Our target was an antibiotic biosynthesis monooxygenase from a Planctomycetota bacterium, with this sequence: MRIIIAEMKAAPGKRAQLIDLLNGMLEPSRMEPGCISYRYFFSSEDPDLVHFYEQWQNQAAIDEHFASDHFRDLGVRIPDLIISGPDIRIYDAAPVEPAIS

Our starting point was a 93-residue minibinder: MSELEEELLELIEELIEEIKGRYPYELLKKNKRRLKREARKAARKYGGGSDEEVVIEALEDVLEKVLGPAANIFIGFVRKIVRRRFRRRRRRR

The predicted pose of the binder on its target:
């Protein structure tokens, strides 16, 4: 399983436009066969700071996501809406299971 | 070296400096030599012109050839830095 953590900060006056763009990503990304989870959060300490948390089945699933029309549209529009980021980090991860009796 | 070739090579360096996140930065830096090699090929393919649209198209083609789907991380940044460069060029006349 792969985890993507992405962080970005909205440019002044661009928060609403950024939200509209990011909301457009939610359903199309979740419908991708390799998407396990896909959501974003705002920082409680900075209302313009956005944090994406995504779980993908494997690298092939991430490659398909990056190739998608909705991701390309995001990539085209995002630089005009943010003043920092995107800071993208990708981890190879597995859940730690509790002891099984 | 053609004007387009010089533009693309300089823009590759500028793109690397524009990108901050760990994964996108490492992706560009790791592939810098391949990006420059493909830029030289693209300069021959797109001819001698260096207008804004030709430069954007050529650089996007280079990124797609080297990075595949991950090129889409950079498309908006390419357009931003190219437009900024041509805007500065008009002011310097």
């Amino acid at each position: 399983m792969r985890i993507i953590i992405a962080e970005m900060k909205a440019a002044p006056g661009k928060r609403a436009q950024l939200i509209d763009l990011l909301n457009g990503m939610l359903e199309p990304s979740r419908m991708e066969p390799g998407c396990i989870s896909y959501r974003y959060f705002f920082s409680s300490e900075d209302p313009d700071l956005v944090h994406f948390y995504e779980q993908w089945q494997n690298q092939a699933a991430i490659d398909e996501h990056f190739a998608s029309d909705h991701f390309r549209d995001l990539g085209v529009r995002i630089p005009d809406l943010i003043i920092s980021g995107p800071d993208i980090r990708i981890y190879d991860a597995a859940p730690v299971e509790p002891a099984i009796s | 070296m053609s004007e387009l070739e010089e533009e693309l090579l300089e823009l590759i360096e500028e793109l690397i400096e524009e990108i901050k996140g760990r994964y996108p930065y490492e992706l560009l830096k790791k592939n810098k030599r391949r990006l420059k090699r493909e830029a030289r090929k693209a300069a021959r393919k797109y001819g001698g012109g260096s207008d804004e649209e030709v430069v954007i198209e050529a650089l996007e083609d280079v990124l797609e050839k080297v990075l595949g789907p991950a090129a889409n991380i950079f498309i908006g940044f390419v357009r931003k830095i190219v437009r900024r460069r041509f805007r500065r060029r008009r002011r310097r006349r």

Let's begin with the site. On one side, the target offered a helical stretch from Asp63 to Pro79, including Phe66, Phe71 and Arg72. On the other, a loop carrying Ile82, Gly85 and Pro86 led into a strand with Asp87, Ile88 and Arg89. The binder laid its fourth helix along the helical stretch, while the start of its second helix met the strand.

Every structure and outcome here was predicted by a structural model, so take them as likely but untested by experiment. A script chose the mutations, each time applying them to the best design so far, which I'll call the current lead.

## Design 1: Y23Q and F77R

We started with two of the binder's aromatic residues. Tyr23, in helix 2, lay against the target's Phe66, Ile88 and Ile90 and shared a backbone hydrogen bond with Ile88. Phe77, in helix 4, rested on the target's Pro79 and Pro86.

Together, Y23Q and F77R were a predicted loss for binding. The binder shifted, with Gln23 hydrogen-bonding to the target backbone at Ile90 and Arg77 doing so at Gly85. These bonds, and a new salt bridge elsewhere, apparently could not replace the aromatic packing.

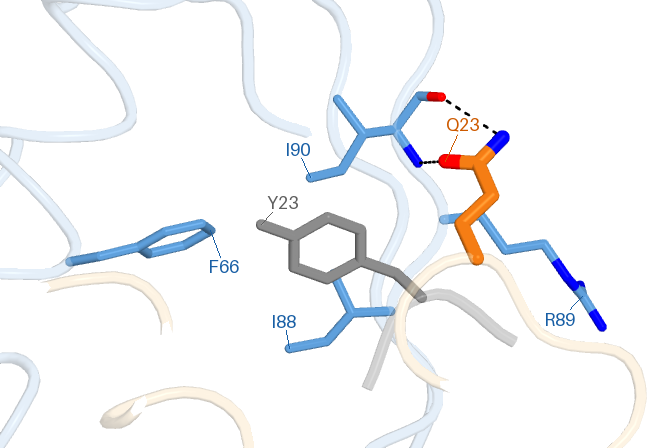
Y23Q is shown with the old side chain in gray, the new one in orange, and the target's Phe66, Ile88, Arg89 and Ile90 in blue. Here and below, any dashes link polar atoms that lie close in one sampled model; some don't hold up in repeat predictions, and the text doesn't count them.

## Design 2: F77L

F77L alone kept a hydrophobic side chain facing those two target prolines, but removed the ring. Upon this mutation, the complex was predicted to form less readily. Leu77 only grazed the target's Pro79, which suggested that this position needed size as well as hydrophobicity.

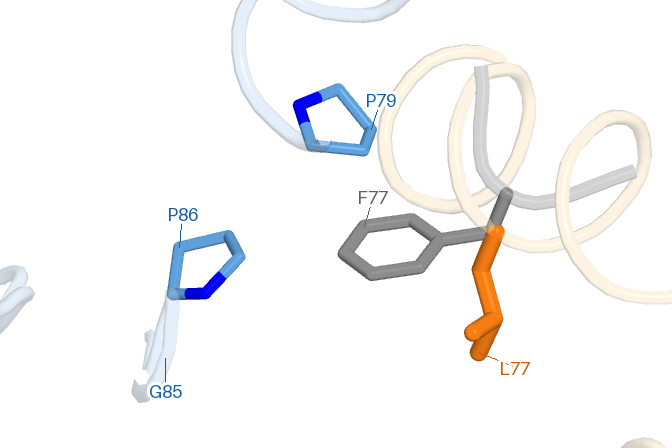
F77L is shown beside the target's Pro79, Gly85 and Pro86.

## Design 3: G21N and F77L

Here F77L came with G21N, at a binder loop glycine that lightly brushed the target's Pro86, Asp87 and Ile88. Bearing both substitutions, the binder was expected to bind far less strongly than the starting design, still our current lead. The model could not place it reliably, so no contacts explained the drop. Perhaps the loop had little room for asparagine.

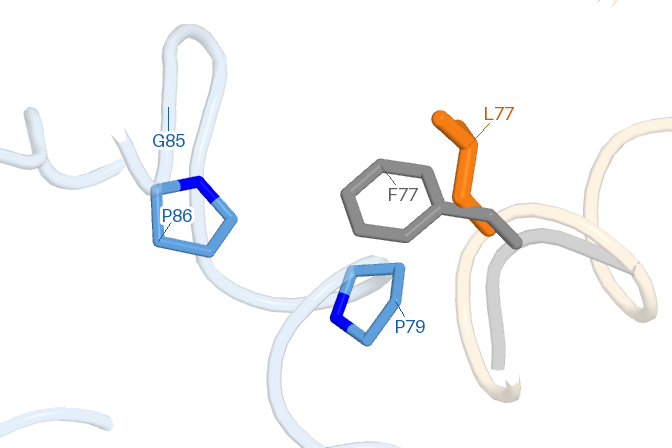
F77L appears with the target's Pro79, Gly85 and Pro86.

## Design 4: N72L and R79A

In helix 4, the binder's Asn72 hydrogen-bonded to the target's Arg72 and the backbone of Phe66, while nestling against Phe71. The binder's Arg79 sat near the like charge of that same target arginine.

Versus the current lead, the N72L and R79A variant was predicted to be much the weaker binder, with no dependable placement on the target. Leucine's side chain cannot form hydrogen bonds, so I suspected N72L, although neither mutation was tested alone.

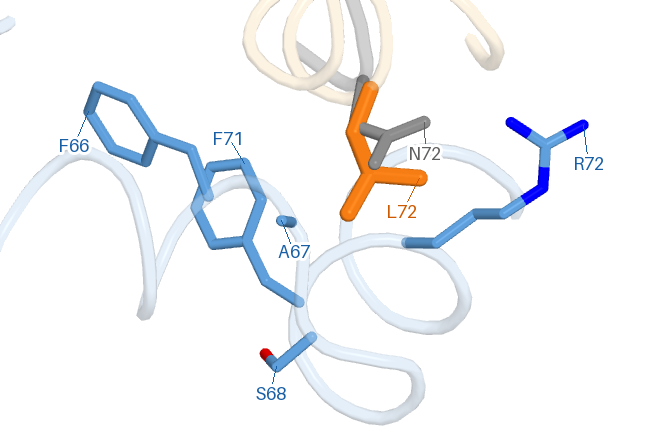
N72L is laid onto the earlier design's pose, near the target's Phe66, Phe71 and Arg72.

## Design 5: G76L

The binder's Gly76 approached the target's Gly75 closely enough for a hydrogen bond between their backbones. G76L was a loss for binding in the model. Leu76 reached the target's Gly75, Pro79 and Pro86, but the binder moved, and its Tyr23, Pro69 and Phe77 all gave up some packing. Glycine probably allowed a close fit that the larger side chain disturbed.

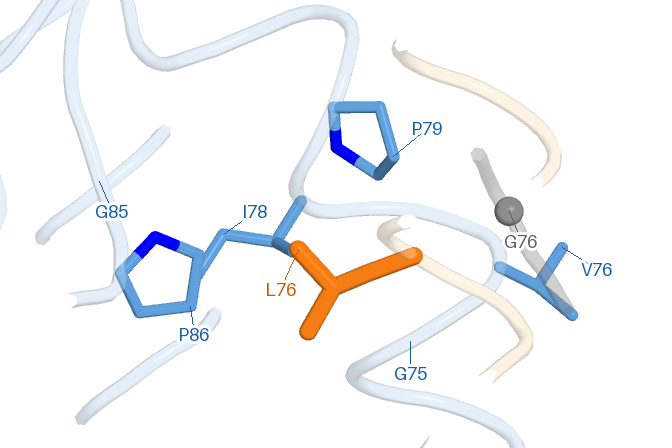
G76L is shown among the target's Gly75, Val76, Pro79 and Pro86.

## Design 6: K65L and F77W

K65L changed a helix 3 lysine that had no lasting contact with the target, and F77W enlarged the ring facing the target's Pro79 and Pro86. Upon these mutations, the modelled complex formed more readily, and this design became the current lead.

Trp77 kept both prolines and also reached the target's Ile78 and Ile82. Fuller coverage of that hydrophobic patch was the likely reason, though Leu65 may have contributed indirectly.

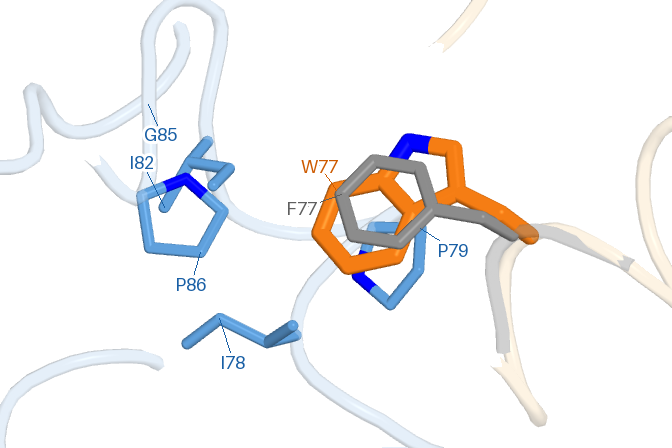
F77W is shown with the target's Ile78, Pro79, Ile82 and Pro86.

## Design 7: G21A

In the new lead, the binder's Gly21 just skimmed the target's Pro86 and Asp87. With the G21A substitution, the binder was predicted to bind less strongly. Ala21 actually sat more firmly against both residues, so the contacts did not explain the result.

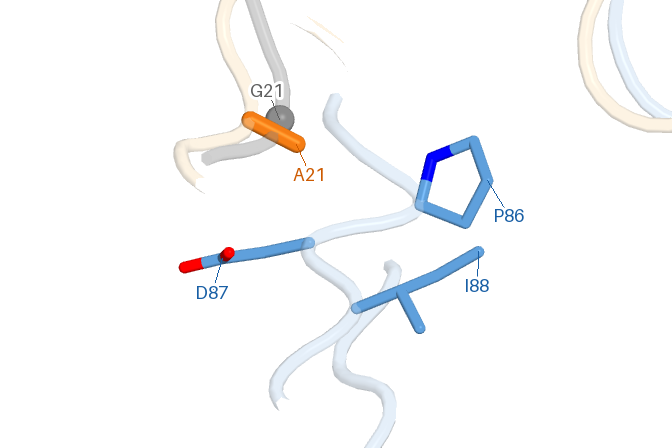
G21A appears beside the target's Pro86, Asp87 and Ile88.

## Design 8: E60N, I73V, I75K and K80R

The binder's Ile73 leaned on the target's Phe71, and its Ile75 on the target's Arg72 and Val76. Its Glu60 and Lys80 made only glancing contact with the target's Arg72 and Pro79, respectively.

Against the current lead, the variant with all four mutations was computed to be a far weaker binder. Val73 and Lys75 still met the target, and Arg80 reached the target's Ile82 and Ile83. However, Asn60 made no steady contact, and the binder's Asn72 lost its hydrogen bond to the target's Arg72. That loss may have mattered, as may placing a lysine near the target's arginine.

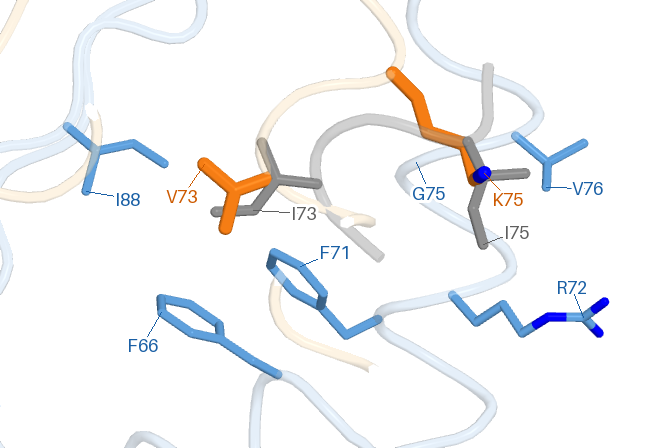
I75K and I73V are shown with the target's Phe66, Phe71, Arg72 and Val76.

## Design 9: Y23F, N72H, I73F and G76L

Y23F removed a hydroxyl from the ring on the target's Ile88 and Ile90. The other mutations enlarged the binder's Asn72, Ile73 and Gly76, which between them engaged the target's Phe66, Phe71, Arg72 and Gly75.

The combination was a large predicted loss for binding. All the new side chains found packing partners, but the binder shifted. Its His72 lacked the asparagine's hydrogen bonds, and its Pro69 left the target's Asp63, Phe66 and Ala67. The added bulk probably kept helix 4 from seating as before.

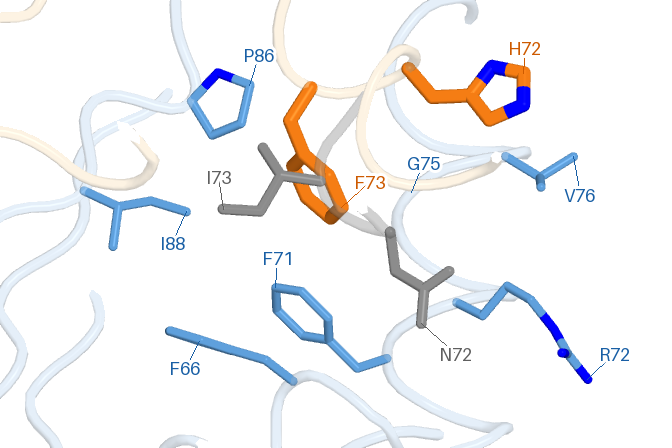
I73F and N72H appear with the target's Phe71, Gly75, Val76 and Pro86.

## Design 10: Y23R

Y23R put a positive charge in place of the ring on the target's Ile88 and Ile90. After this mutation, the complex was expected to form less readily. Arg23 lay along the target's Asp87 and Arg89 instead. It had left the hydrophobic residues and approached a like charge, seemingly without enough compensation in this setting.

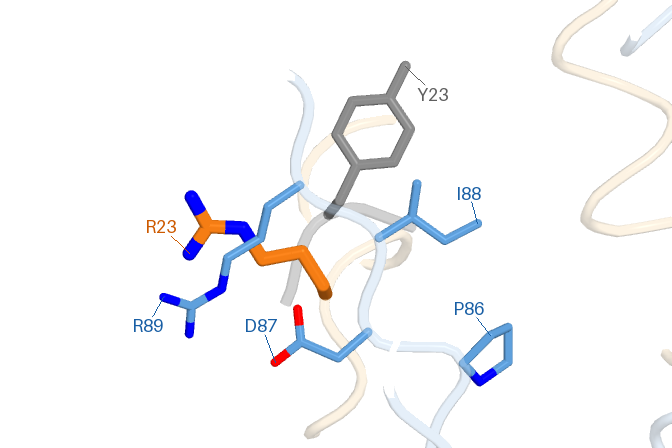
Y23R is shown near the target's Asp87, Ile88 and Arg89, with the old binder laid onto the new pose.

## Design 11: E60D, N72W, I73V and R79Q

These mutations surrounded the target's Phe71 and Arg72. The binder's Ile73 touched the phenylalanine, while its Glu60 grazed the arginine, its Asn72 hydrogen-bonded to it, and its Arg79 sat nearby.

Carrying all four, the binder was predicted to bind far less strongly, and its position on the target became uncertain. Tryptophan plausibly could not fit where asparagine had, but I could not separate that from the other changes.

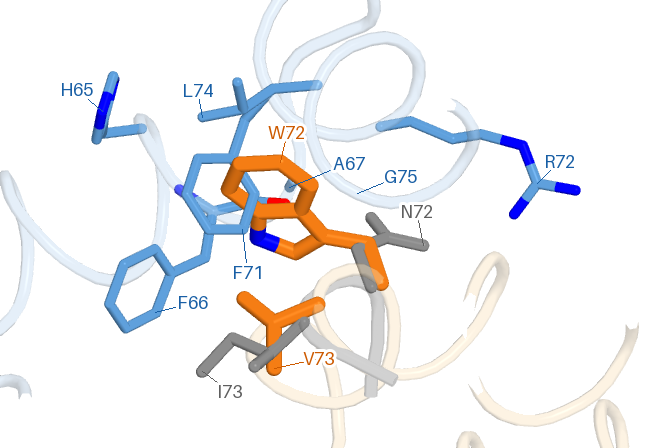
N72W and I73V are laid onto the earlier design's pose, beside the target's Phe66, Phe71, Arg72 and Gly75.

## Design 12: P24L

The binder's Pro24, early in helix 2, made only faint contact with the target's Pro86. Versus the current lead, the P24L variant was predicted to be the stronger binder, and it took over as lead. Leu24 settled against the target's Pro86 and Ile88, so its longer hydrophobic side chain probably covered surface that proline had left open.

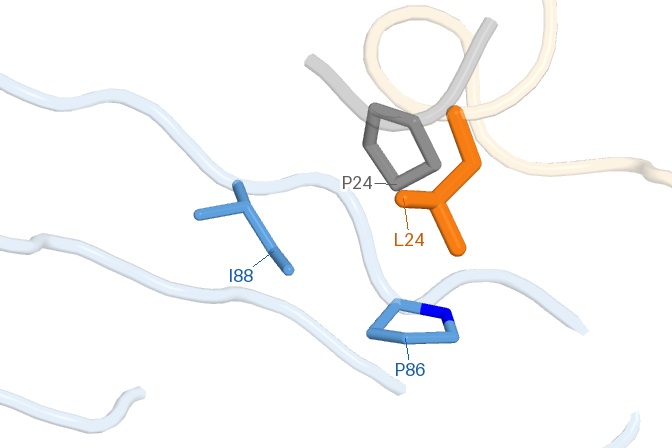
P24L is shown with the target's Pro86 and Ile88.

## Design 13: Y23A

The binder's Tyr23 now rested on the target's Ile88, and Y23A cut it back to a methyl group. This was a computed loss for binding. Ala23 touched the target's Asp87 instead, presumably offering too little in exchange for the ring.

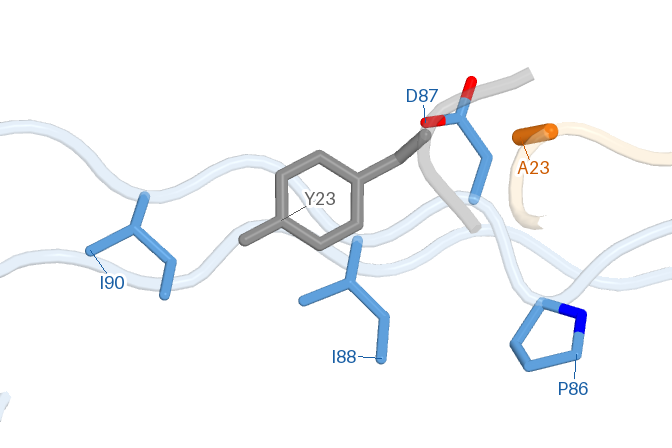
Y23A appears with the target's Pro86, Asp87, Ile88 and Ile90.

## Design 14: Y23W, P69T, A70F and R79I

Along with Tyr23 on the target's Ile88, this design changed three residues in binder helix 4. Pro69 had touched the target's Asp63, Phe66 and Ala67, Ala70 had touched its Phe66, and Arg79 had sat near its Arg72.

Upon these mutations, the modelled complex formed about as readily, and the current lead stayed. Trp23 met the target's Asp87 and Ile88, Thr69 bonded to its Asp63 backbone, and Phe70 reached its Phe66, Phe71 and Ile88. R79I removed the like-charge pairing. The contacts did not explain why all this brought no net gain.

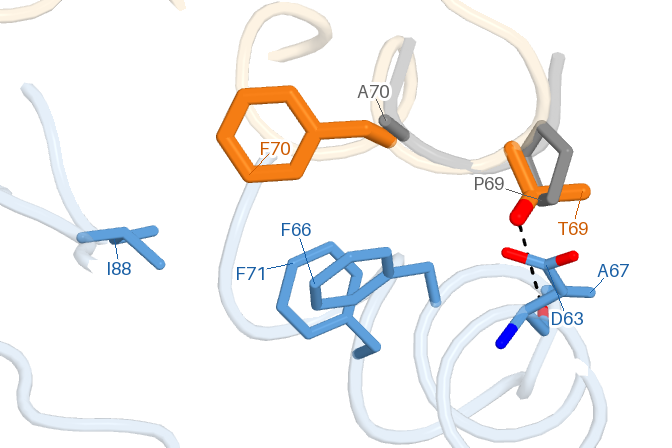
P69T and A70F are shown with the target's Asp63, Phe66, Ala67, Phe71 and Ile88.

## Design 15: G21A, Y23R, Y25R and I75V

The binder's Gly21 brushed the target's Pro86, its Tyr23 lay on the target's Ile88, and its Tyr25 had no consistent partner. Its Ile75 sat against the target's Arg72 and Val76.

Bearing these four substitutions, the binder was predicted to bind more strongly, and it became the current lead. Ala21 met the target's Gly85, and Arg23 formed a salt bridge with the target's Asp87, though still close to Arg89. Val75 kept the isoleucine's partners, and Arg25 found none.

Remember that G21A and Y23R had each fared worse alone, before Leu24 was present. The changed surroundings may have let arginine form the salt bridge it had lacked, but no single mutation could take the credit.

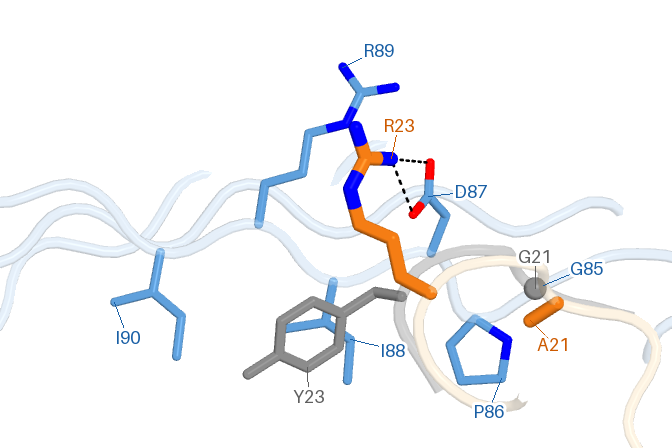
Y23R and G21A appear with the target's Gly85, Pro86, Asp87 and Arg89.

## Design 16: D61E

D61E lengthened an acidic side chain in binder helix 3 that had no stable contact with the target. Compared with the current lead, this variant was expected to be about as good a binder, and it was not kept. Glu61 also stayed clear of the target, which probably explained the lack of effect.

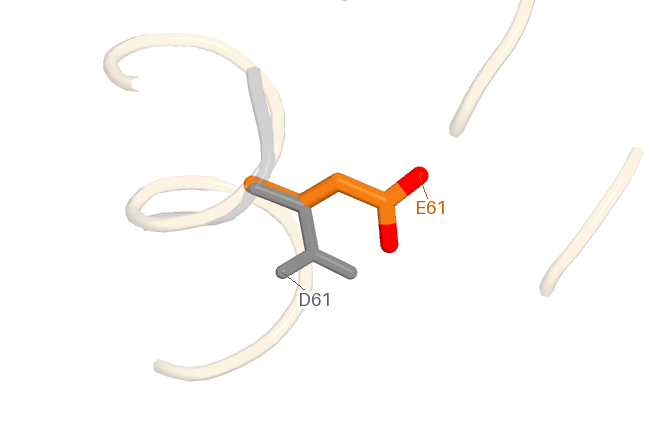
D61E is shown with no target residue close enough to be drawn.

## Design 17: R23K, E60R, A70E and V75H

In the current lead, Arg23 and Glu60 formed salt bridges with the target's Asp87 and Arg72, respectively. The binder's Ala70 touched the target's Phe66, and its Val75 the target's Arg72 and Val76.

Together, these mutations were a large loss for predicted binding. Both salt bridges disappeared, along with the hydrogen bond from the binder's Asn72 to the target's Arg72. Glu70 and His75 kept their predecessors' partners, so the lost polar interactions were a likely cause, perhaps compounded by placing a charge against the target's Phe66.

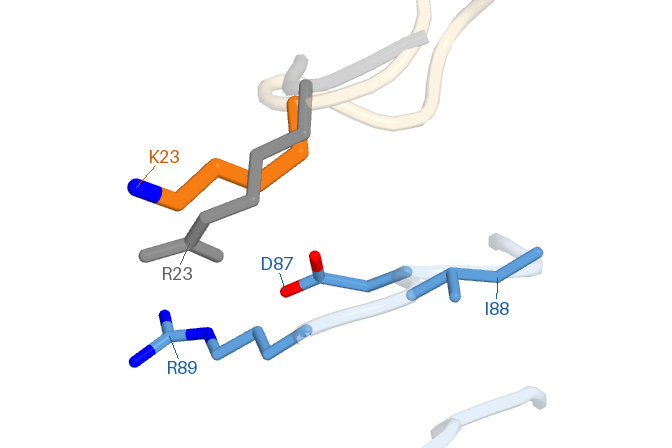
R23K is shown beside the target's Asp87, Ile88 and Arg89.

## What the predictions favored

The best design overall was design 15, which carried G21A, Y23R, P24L, Y25R, K65L, I75V and F77W. It was predicted to bind far better than the starting design, with a confidently modelled interface.

Its sequence was: MSELEEELLELIEELIEEIKARRLRELLKKNKRRLKREARKAARKYGGGSDEEVVIEALEDVLELVLGPAANIFVGWVRKIVRRRFRRRRRRR

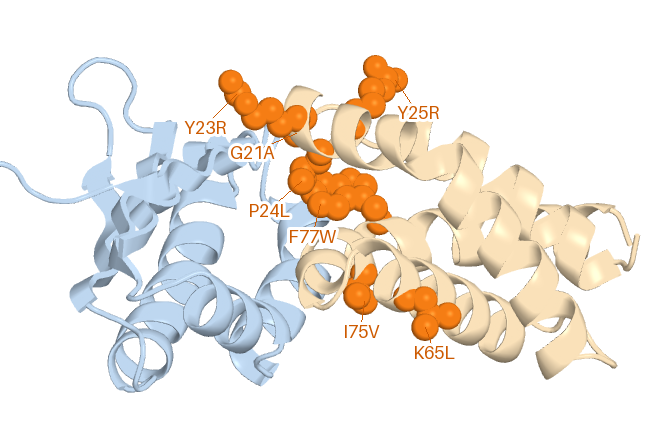
The whole final complex is shown with the target in pale blue, the binder in pale orange, and the side chains that differ from the start as orange spheres.

So what did this target want? Along binder helix 4, the predictions favored a large aromatic at position 77, with tryptophan covering the target's Ile78, Pro79, Ile82 and Pro86. They favored glycine at 76 for a close approach, and asparagine at 72 for hydrogen bonding. Every design that replaced that asparagine fared far worse, although each carried other mutations. The binder's Pro69, Ala70, Ile73 and Val75 supplied the surrounding nonpolar packing.

Near the target's loop and strand, the predictions favored leucine at binder position 24, and at 23 either an aromatic ring or an arginine able to pair with the target's Asp87. They also supported keeping the binder's Glu60 opposite the target's Arg72.

They argued against shrinking binder position 77, crowding positions 72 and 76, or giving up the salt bridges. Extra contacts alone were a poor guide, especially when they came with a shift in how the binder sat.